# Mutating a nanobody against a NIPSNAP family protein

The target is a NIPSNAP family protein from a Rhodospirillaceae bacterium.

Target sequence: MIYEERIYTIQPGKMVEYLKNYEELGLPVQKEVLGRLVGFWHTEVGGLNKVVHIWGYDSLDDRLEKRQILASHPDWPTYLDVALPLIIEQENRVLIPASFSPLK

Starting nanobody, numbered sequentially: QVQLQESGGGLVQAGGSLRLSCAASGNVDILDLMGWYRQAPGKEREFVAAILADGYTYYADSVKGRFTISRDNAKNTVYLQMNSLKPEDTAVYYCASLDDGYWGQGTQVTVSS

Predicted starting complex, target first:
């Protein structure tokens, strides 16, 4: 298993709107076509206005295939229309679990 | 790895036009969602425009009708045509691959009154 961590910085004051739009429009599409959602968090303390979400995939090829399906999904543009103006920064990284990780 | 290189920034008078380019290189397996962001001194980075591989586009309200994003998939290049430029458009403009979180170094756009 590999895991992708995605970290978005959300426009200050827009976190509630972002999470509502994601739950209603983005999440259903992503759960249909992506790997396994490990978790979705937003910051309470520290660097504010961030969401962190982690997805599991069988391999890099599995991730590539699924993200291509996401990009062409007919409902994905509807989510991007309301989400892109609220996102001001984005990072991601692909992670390999250590042998002692509870998730492998 | 994907590397993004912006070009086409510069100094222009208000009402003028500039065309920005963003060339992607490296292992460009997926460049499905590409976009432009900008950051003026002392301000938060803000969304400008984005384009999907199939040509679907998104614009911030502040640039609708003045800016046009386009892409050439054969060249792995994204463009931002900026018309009717205003002093408030002055910023560093960043190209981004939003699929994988790659960002360019930025190109300065300065609009004089």
């Amino acid at each position: 298993m590999i895991y992708e961590e995605r970290i978005y910085t959300i426009q200050p004051g827009k976190m509630v709107e972002y999470l509502k739009n994601y739950e209603e429009l983005g999440l259903p599409v992503q759960k249909e076509v992506l790997g396994r959602l490990v978790g979705f968090w937003h910051t309470e303390v520290g660097g504010l206005n961030k969401v962190v979400h982690i997805w599991g995939y069988d391999s890099l090829d599995d991730r590539l295939e699924k993200r291509q399906i996401l990009a062409s999904h007919p409902d994905w543009p509807t989510y991007l229309d309301v989400a892109l103006p609220l996102i001001i920064e984005q990072e991601n990284r692909v992670l390999i679990p250590a042998s002692f990780s509870p998730l492998k | 790895q994907v590397q993004l290189q912006e070009s086409g920034g510069g100094l222009v008078q208000a009402g003028g036009s500039l065309r920005l380019s963003c060339a992607a290189s490296g292992n460009v397996d997926i460049l499905d969602l590409m976009g432009w962001y900008r950051q003026a001194p002392g301000k938060e980075r803000e969304f400008v425009a984005a384009i999907l591989a199939d040509g679907y586009t998104y614009y911030a309200d502040s640039v609708k009708g003045r800016f046009t994003i386009s892409r050439d998939n054969a060249k792995n290049t994204v463009y931002l045509q900026m018309n009717s430029l205003k002093p408030e458009d002055t910023a560093v403009y960043y190209c981004a691959s939003l699929d994988d979180g790659y960002w360019g170094q930025g190109t300065q756009v300065t609009v004089s009154s």

All structures and mutation effects here come from computation, not from experiment.

## Round 1: D32F

The binder's D32, in CDR1, touches only A71 on a target helix. Phenylalanine is predicted to be very helpful, and D32F becomes the incumbent. The ring lies against target L64, R67, Q68 and A71, probably covering nonpolar surface that a short, charged aspartate leaves exposed.

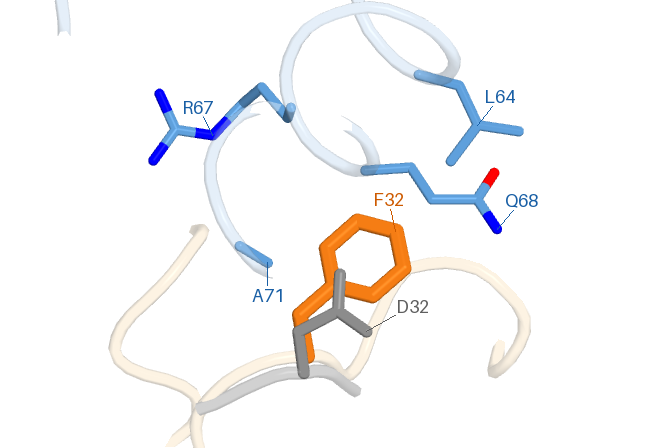
D32F, with the old side chain gray, the new one orange, and target L64, R67, Q68 and A71 blue. Here and below, any dashes link polar atoms that lie close in one sampled model; only those that persist from model to model count as bonds in the text.

## Round 2: L33I

Next along CDR1, L33 rests against target L80. Isoleucine is predicted to destabilize the complex greatly, so leucine stays. I33 only grazes target W76 and L80, although binder E44 picks up target P12. Branching nearer the backbone seems to spoil the fit.

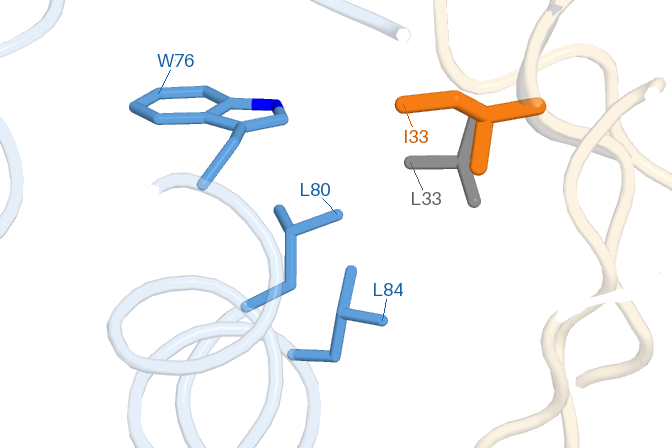
L33I beside target W76, L80 and L84.

## Round 3: L33K

Lysine now replaces the same leucine facing target L80. By the model, this variant is much less likely to bind, and it is dropped. K33 hardly reaches L80, and its charge is presumably a poor match for that nonpolar neighbor.

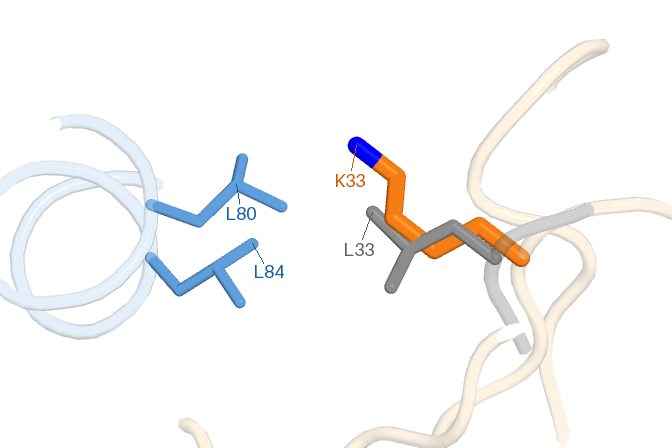
L33K with target L80 and L84.

## Round 4: A53S

A53, in the binder's CDR2, has no consistent contact with the target. Serine is predicted to be harmless but no improvement, so alanine remains. S53 finds no lasting partner either, which probably explains the indifference.

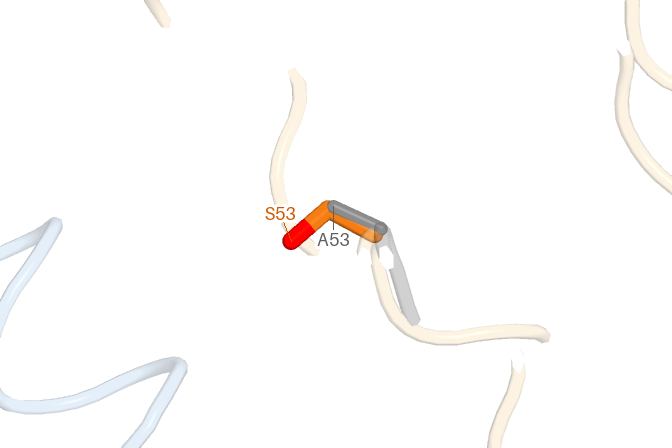
A53S, with no target residue near enough to draw.

## Round 5: Y58R+D99L

In CDR2, Y58 lies across target P77, L80, D81 and L84, while D99 in CDR3 makes a backbone hydrogen bond to target R6. The pair of mutations is predicted to be very harmful and is discarded.

R58 forms a salt bridge with D81 but gives up the nonpolar neighbors. L99 keeps the backbone bond and meets target R67, while binder E44 and L98 gain target P12 and L84, respectively. Losing the aromatic ring is a plausible cause, though neither mutation is tested alone.

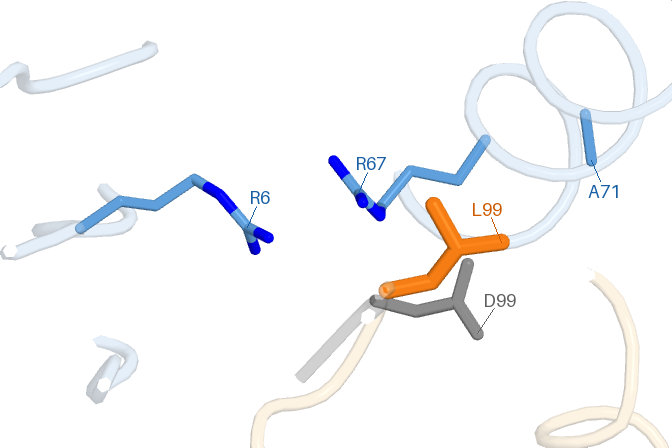
D99L near target R6, R67 and A71.

## Round 6: D99R+D100S

Both CDR3 aspartates change here. D99 has its backbone bond to target R6, and D100 forms a salt bridge with target R63 while sitting near the like-charged E4. The model makes this variant far less likely to bind, and the incumbent stands. It cannot be placed reliably, so there are no new contacts to read. Removing acids and adding a positive charge may be unfavorable among the target's arginines.

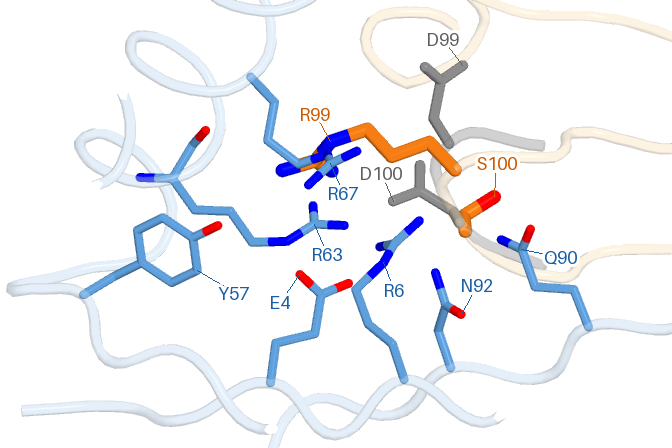
D99R+D100S laid onto the incumbent's pose, with target E4, R6, Y57, R63, R67, Q90 and N92.

## Round 7: L98I

L98, in CDR3, makes backbone hydrogen bonds to R6 and Q90 on the target's strands. Isoleucine is predicted to be harmful and is not kept. I98 touches target L84 but loses those bonds, and a new salt bridge from binder D99 to target R67 apparently fails to compensate. A beta-branched side chain may shift the loop's backbone out of register.

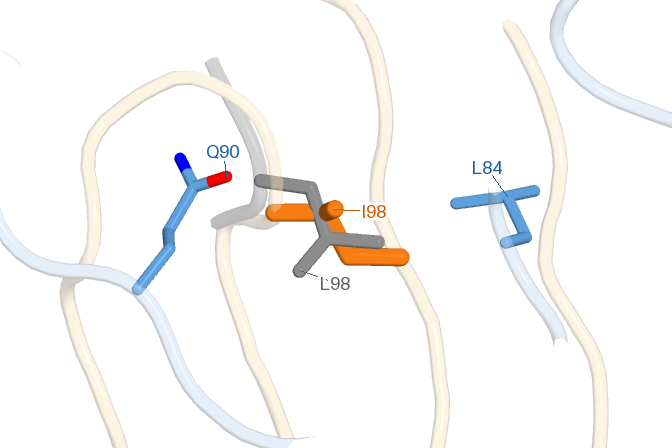
L98I with target L84 and Q90.

## Round 8: Y56R

Y56, in CDR2, leans on target P77. Arginine is predicted to stabilize the complex, and Y56R joins D32F in the incumbent. R56 keeps the P77 contact, while binder D99 gains a backbone hydrogen bond to target R63 and binder W103 settles against target Q90. A positive charge may suit the nearby target D81, but no salt bridge appears, and the local contacts do not explain the gain.

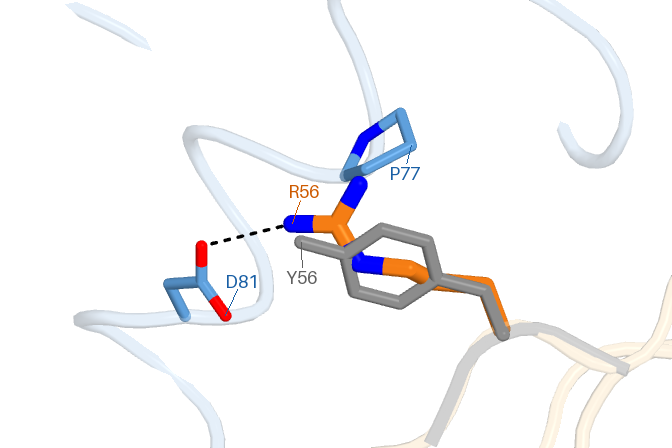
Y56R near target P77 and D81.

## Round 9: Y58H

Histidine replaces the binder's tyrosine over target P77, L80, D81 and L84. The mutation is predicted to be neutral, and the incumbent keeps Y58. H58 holds the nonpolar contacts and hydrogen-bonds to D81. Binder R56 gains a bond to the backbone of target A71, while W103 loses its packing against Q90. A smaller ring seems able to do much the same job.

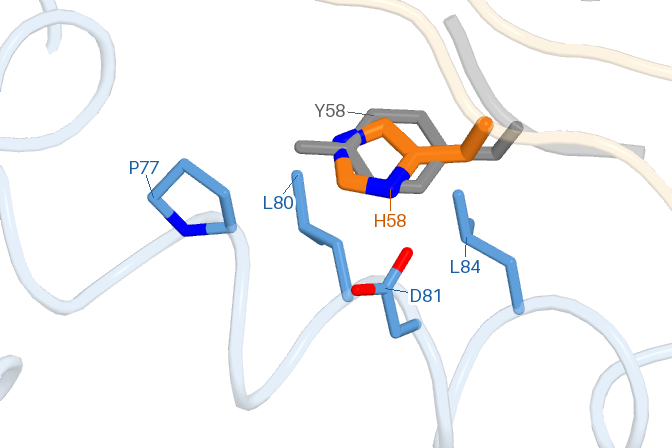
Y58H against target P77, L80, D81 and L84.

## Round 10: F32M+L98N

Binder F32 covers target L64, R67, Q68 and A71, and L98 provides backbone bonds to target R6 and Q90. Together the mutations are predicted to destabilize the complex severely, and neither is retained.

M32 reaches only Q68 and A71. N98 loses the backbone bonds and merely brushes target R6, L84 and Q90. A backbone bond from binder D99 to target N92 also goes, as does W103's packing against Q90. Both CDR1 and CDR3 appear to loosen, so the blame cannot be divided.

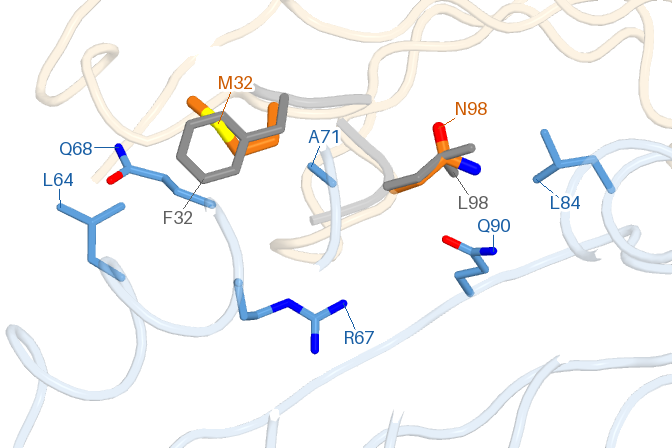
F32M+L98N with target L64, R67, Q68, A71, L84 and Q90.

## Round 11: G101R

G101, in CDR3, only skims target Q90 and N92. Arginine is predicted to be very harmful, so glycine stays.

R101 meets target E91 and makes a backbone bond to N92. Binder S97 and L98 gain contacts with Q90, and D100 with N92. However, D99 loses its backbone bonds to target R63 and N92, and W103 its packing against Q90. Glycine may permit a loop conformation that is worth more than the added contacts.

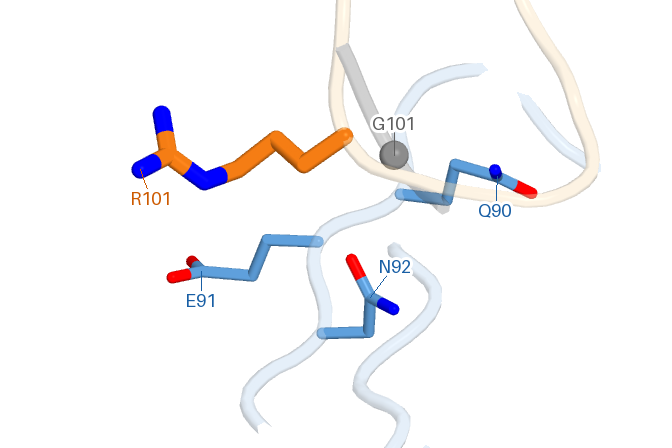
G101R beside target Q90, E91 and N92.

## Round 12: A50F+D99E

A50, in CDR2, is just within reach of target L84, and binder D99 makes backbone bonds to target R6, R63 and N92. By the model, the double mutant is much less likely to bind, and it is set aside. No dependable binding geometry emerges. The bulky ring might crowd L84, or the longer acid might disturb CDR3, but both ideas are conjecture.

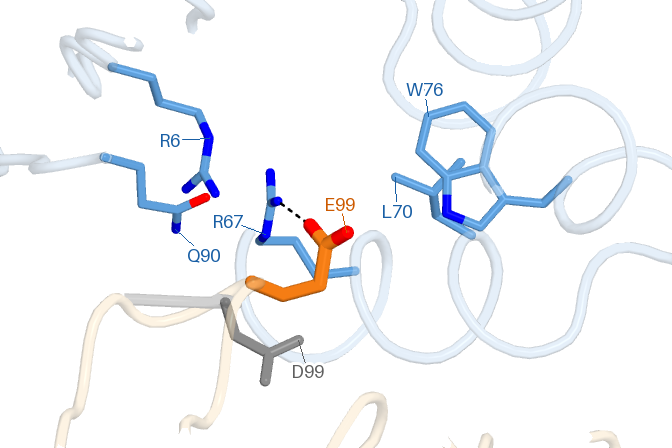
D99E with target R6, R67, L70, W76 and Q90.

## Round 13: F32T+D100N

Binder F32 spans the target helix from L64 to A71, while D100 pairs with target R63 close to E4. The combination is predicted to be harmful, leaving the incumbent unchanged. T32 touches only A71, N100 trades the salt bridge for a hydrogen bond to R63, and W103 no longer rests against Q90. Any relief of repulsion from E4 seems outweighed by these losses.

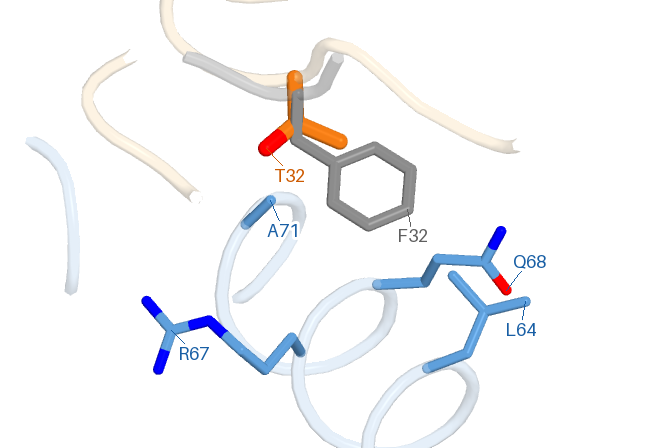
F32T facing target L64, R67, Q68 and A71.

## Round 14: I30G+Y58F

I30, in CDR1, contacts target L64, and binder Y58 covers target P77, L80, D81 and L84. This pair is predicted to be helpful, and both mutations enter the incumbent alongside D32F and Y56R.

G30 scarcely touches L64, F58 keeps the tyrosine's partners, and W103 loses its packing against Q90, so the contacts offer no clear explanation. Removing the hydroxyl may suit a largely nonpolar patch, or glycine may let CDR1 relax.

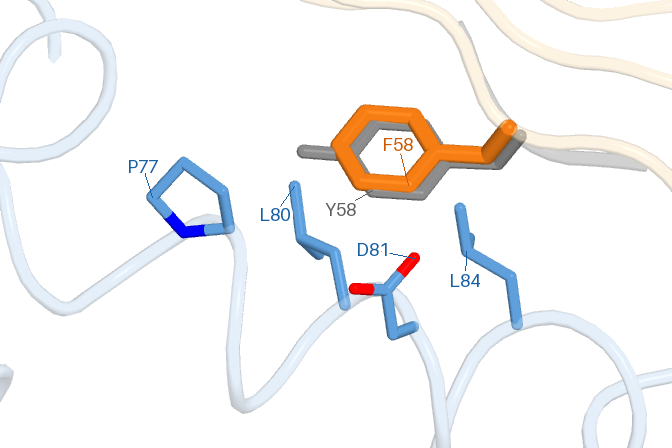
Y58F over target P77, L80, D81 and L84.

## Round 15: F32I

Isoleucine takes the place of the binder's ring on target L64, R67, Q68 and A71. It is predicted to destabilize the complex, and F32 stays. I32 retains only R67 and Q68, suggesting that hydrophobicity is not enough without the ring's breadth.

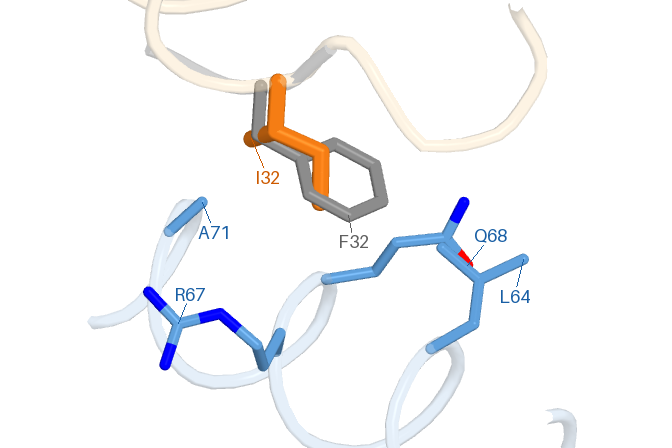
F32I with target L64, R67, Q68 and A71.

## Round 16: F32D

This mutation restores the starting aspartate where F32 lies along the same target helix. The variant is less likely to bind, by the model, and is not carried forward. D32 again reaches only A71, which supports the idea that covering the helix matters.

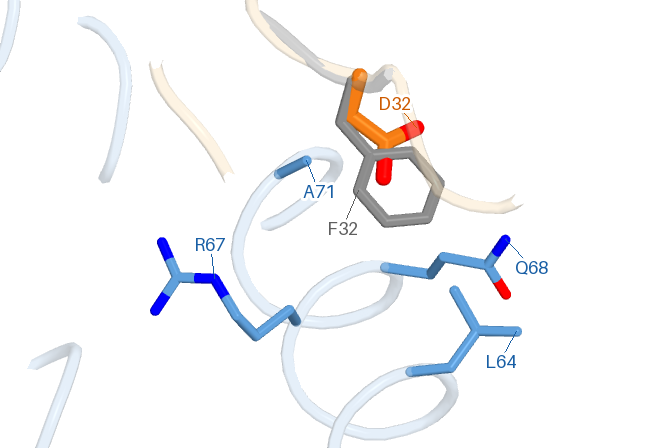
F32D beside target L64, R67, Q68 and A71.

## Round 17: F32D+F58Y

Both binder phenylalanines revert: F32 on target L64, R67, Q68 and A71, and F58 on target P77, L80, D81 and L84. The pair is predicted to be very harmful, and the incumbent holds.

D32 keeps only A71, whereas Y58 has the same partners as F58. Since the loss exceeds that of F32D alone, phenylalanine appears preferable to tyrosine at 58, at least in this background, although the contacts do not show why.

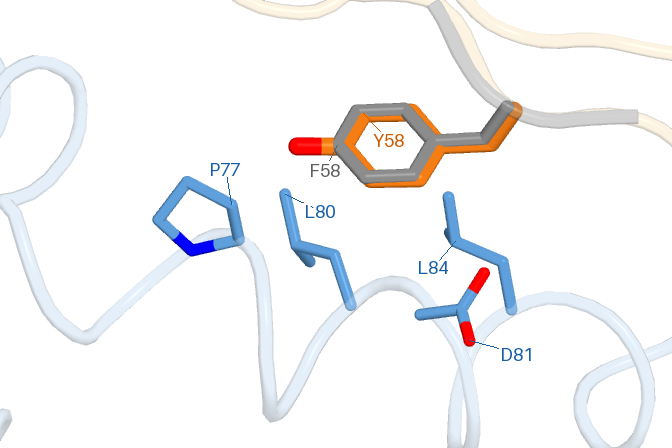
F58Y against target P77, L80, D81 and L84.

## The final design: I30G+D32F+Y56R+Y58F

The best design is the incumbent from round 14. By the model, it is far more likely to bind than the starting nanobody, and its interface is predicted with confidence.

Final sequence: QVQLQESGGGLVQAGGSLRLSCAASGNVDGLFLMGWYRQAPGKEREFVAAILADGRTFYADSVKGRFTISRDNAKNTVYLQMNSLKPEDTAVYYCASLDDGYWGQGTQVTVSS

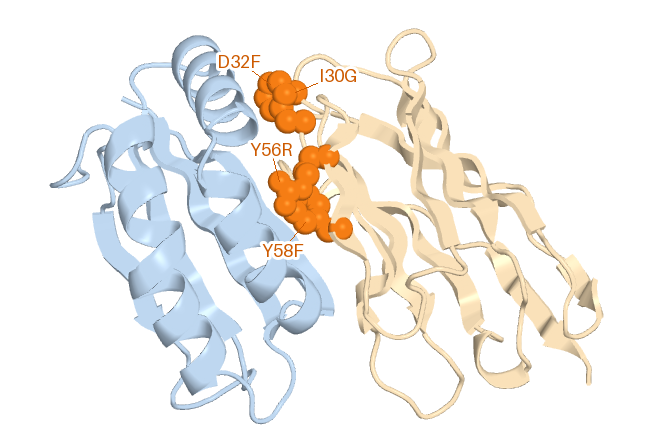
The final complex, with the target pale blue, the binder pale orange, and side chains that differ from the start as orange spheres.

## What this target wants from a binder

The predictions favor aromatic rings against the target's helices. At binder position 32, phenylalanine covers target L64, R67, Q68 and A71 better than aspartate or isoleucine does. Position 58 suits a ring over target P77, L80, D81 and L84, with histidine matching tyrosine and phenylalanine apparently ahead. Leucine is preferred at 33, against target L80, and arginine over tyrosine at 56, beside target P77. Glycine at 30 is never tested alone.

In CDR3, the predictions favor the starting residues: L98 and D99 for backbone bonds to target R6, Q90 and R63, D100 for its salt bridge with R63, and glycine at 101. Binder Y37, F47, L52 and W103 complete the modelled interface but are never varied.

The changes to avoid are those that shrink the contact at 32, put isoleucine at 33 or 98, or put lysine at 33 or arginine at 101. Replacing the CDR3 aspartates also looks unfavorable, though that evidence comes only from paired mutations. New contacts do not appear to pay when they cost CDR3 its existing backbone hydrogen bonds.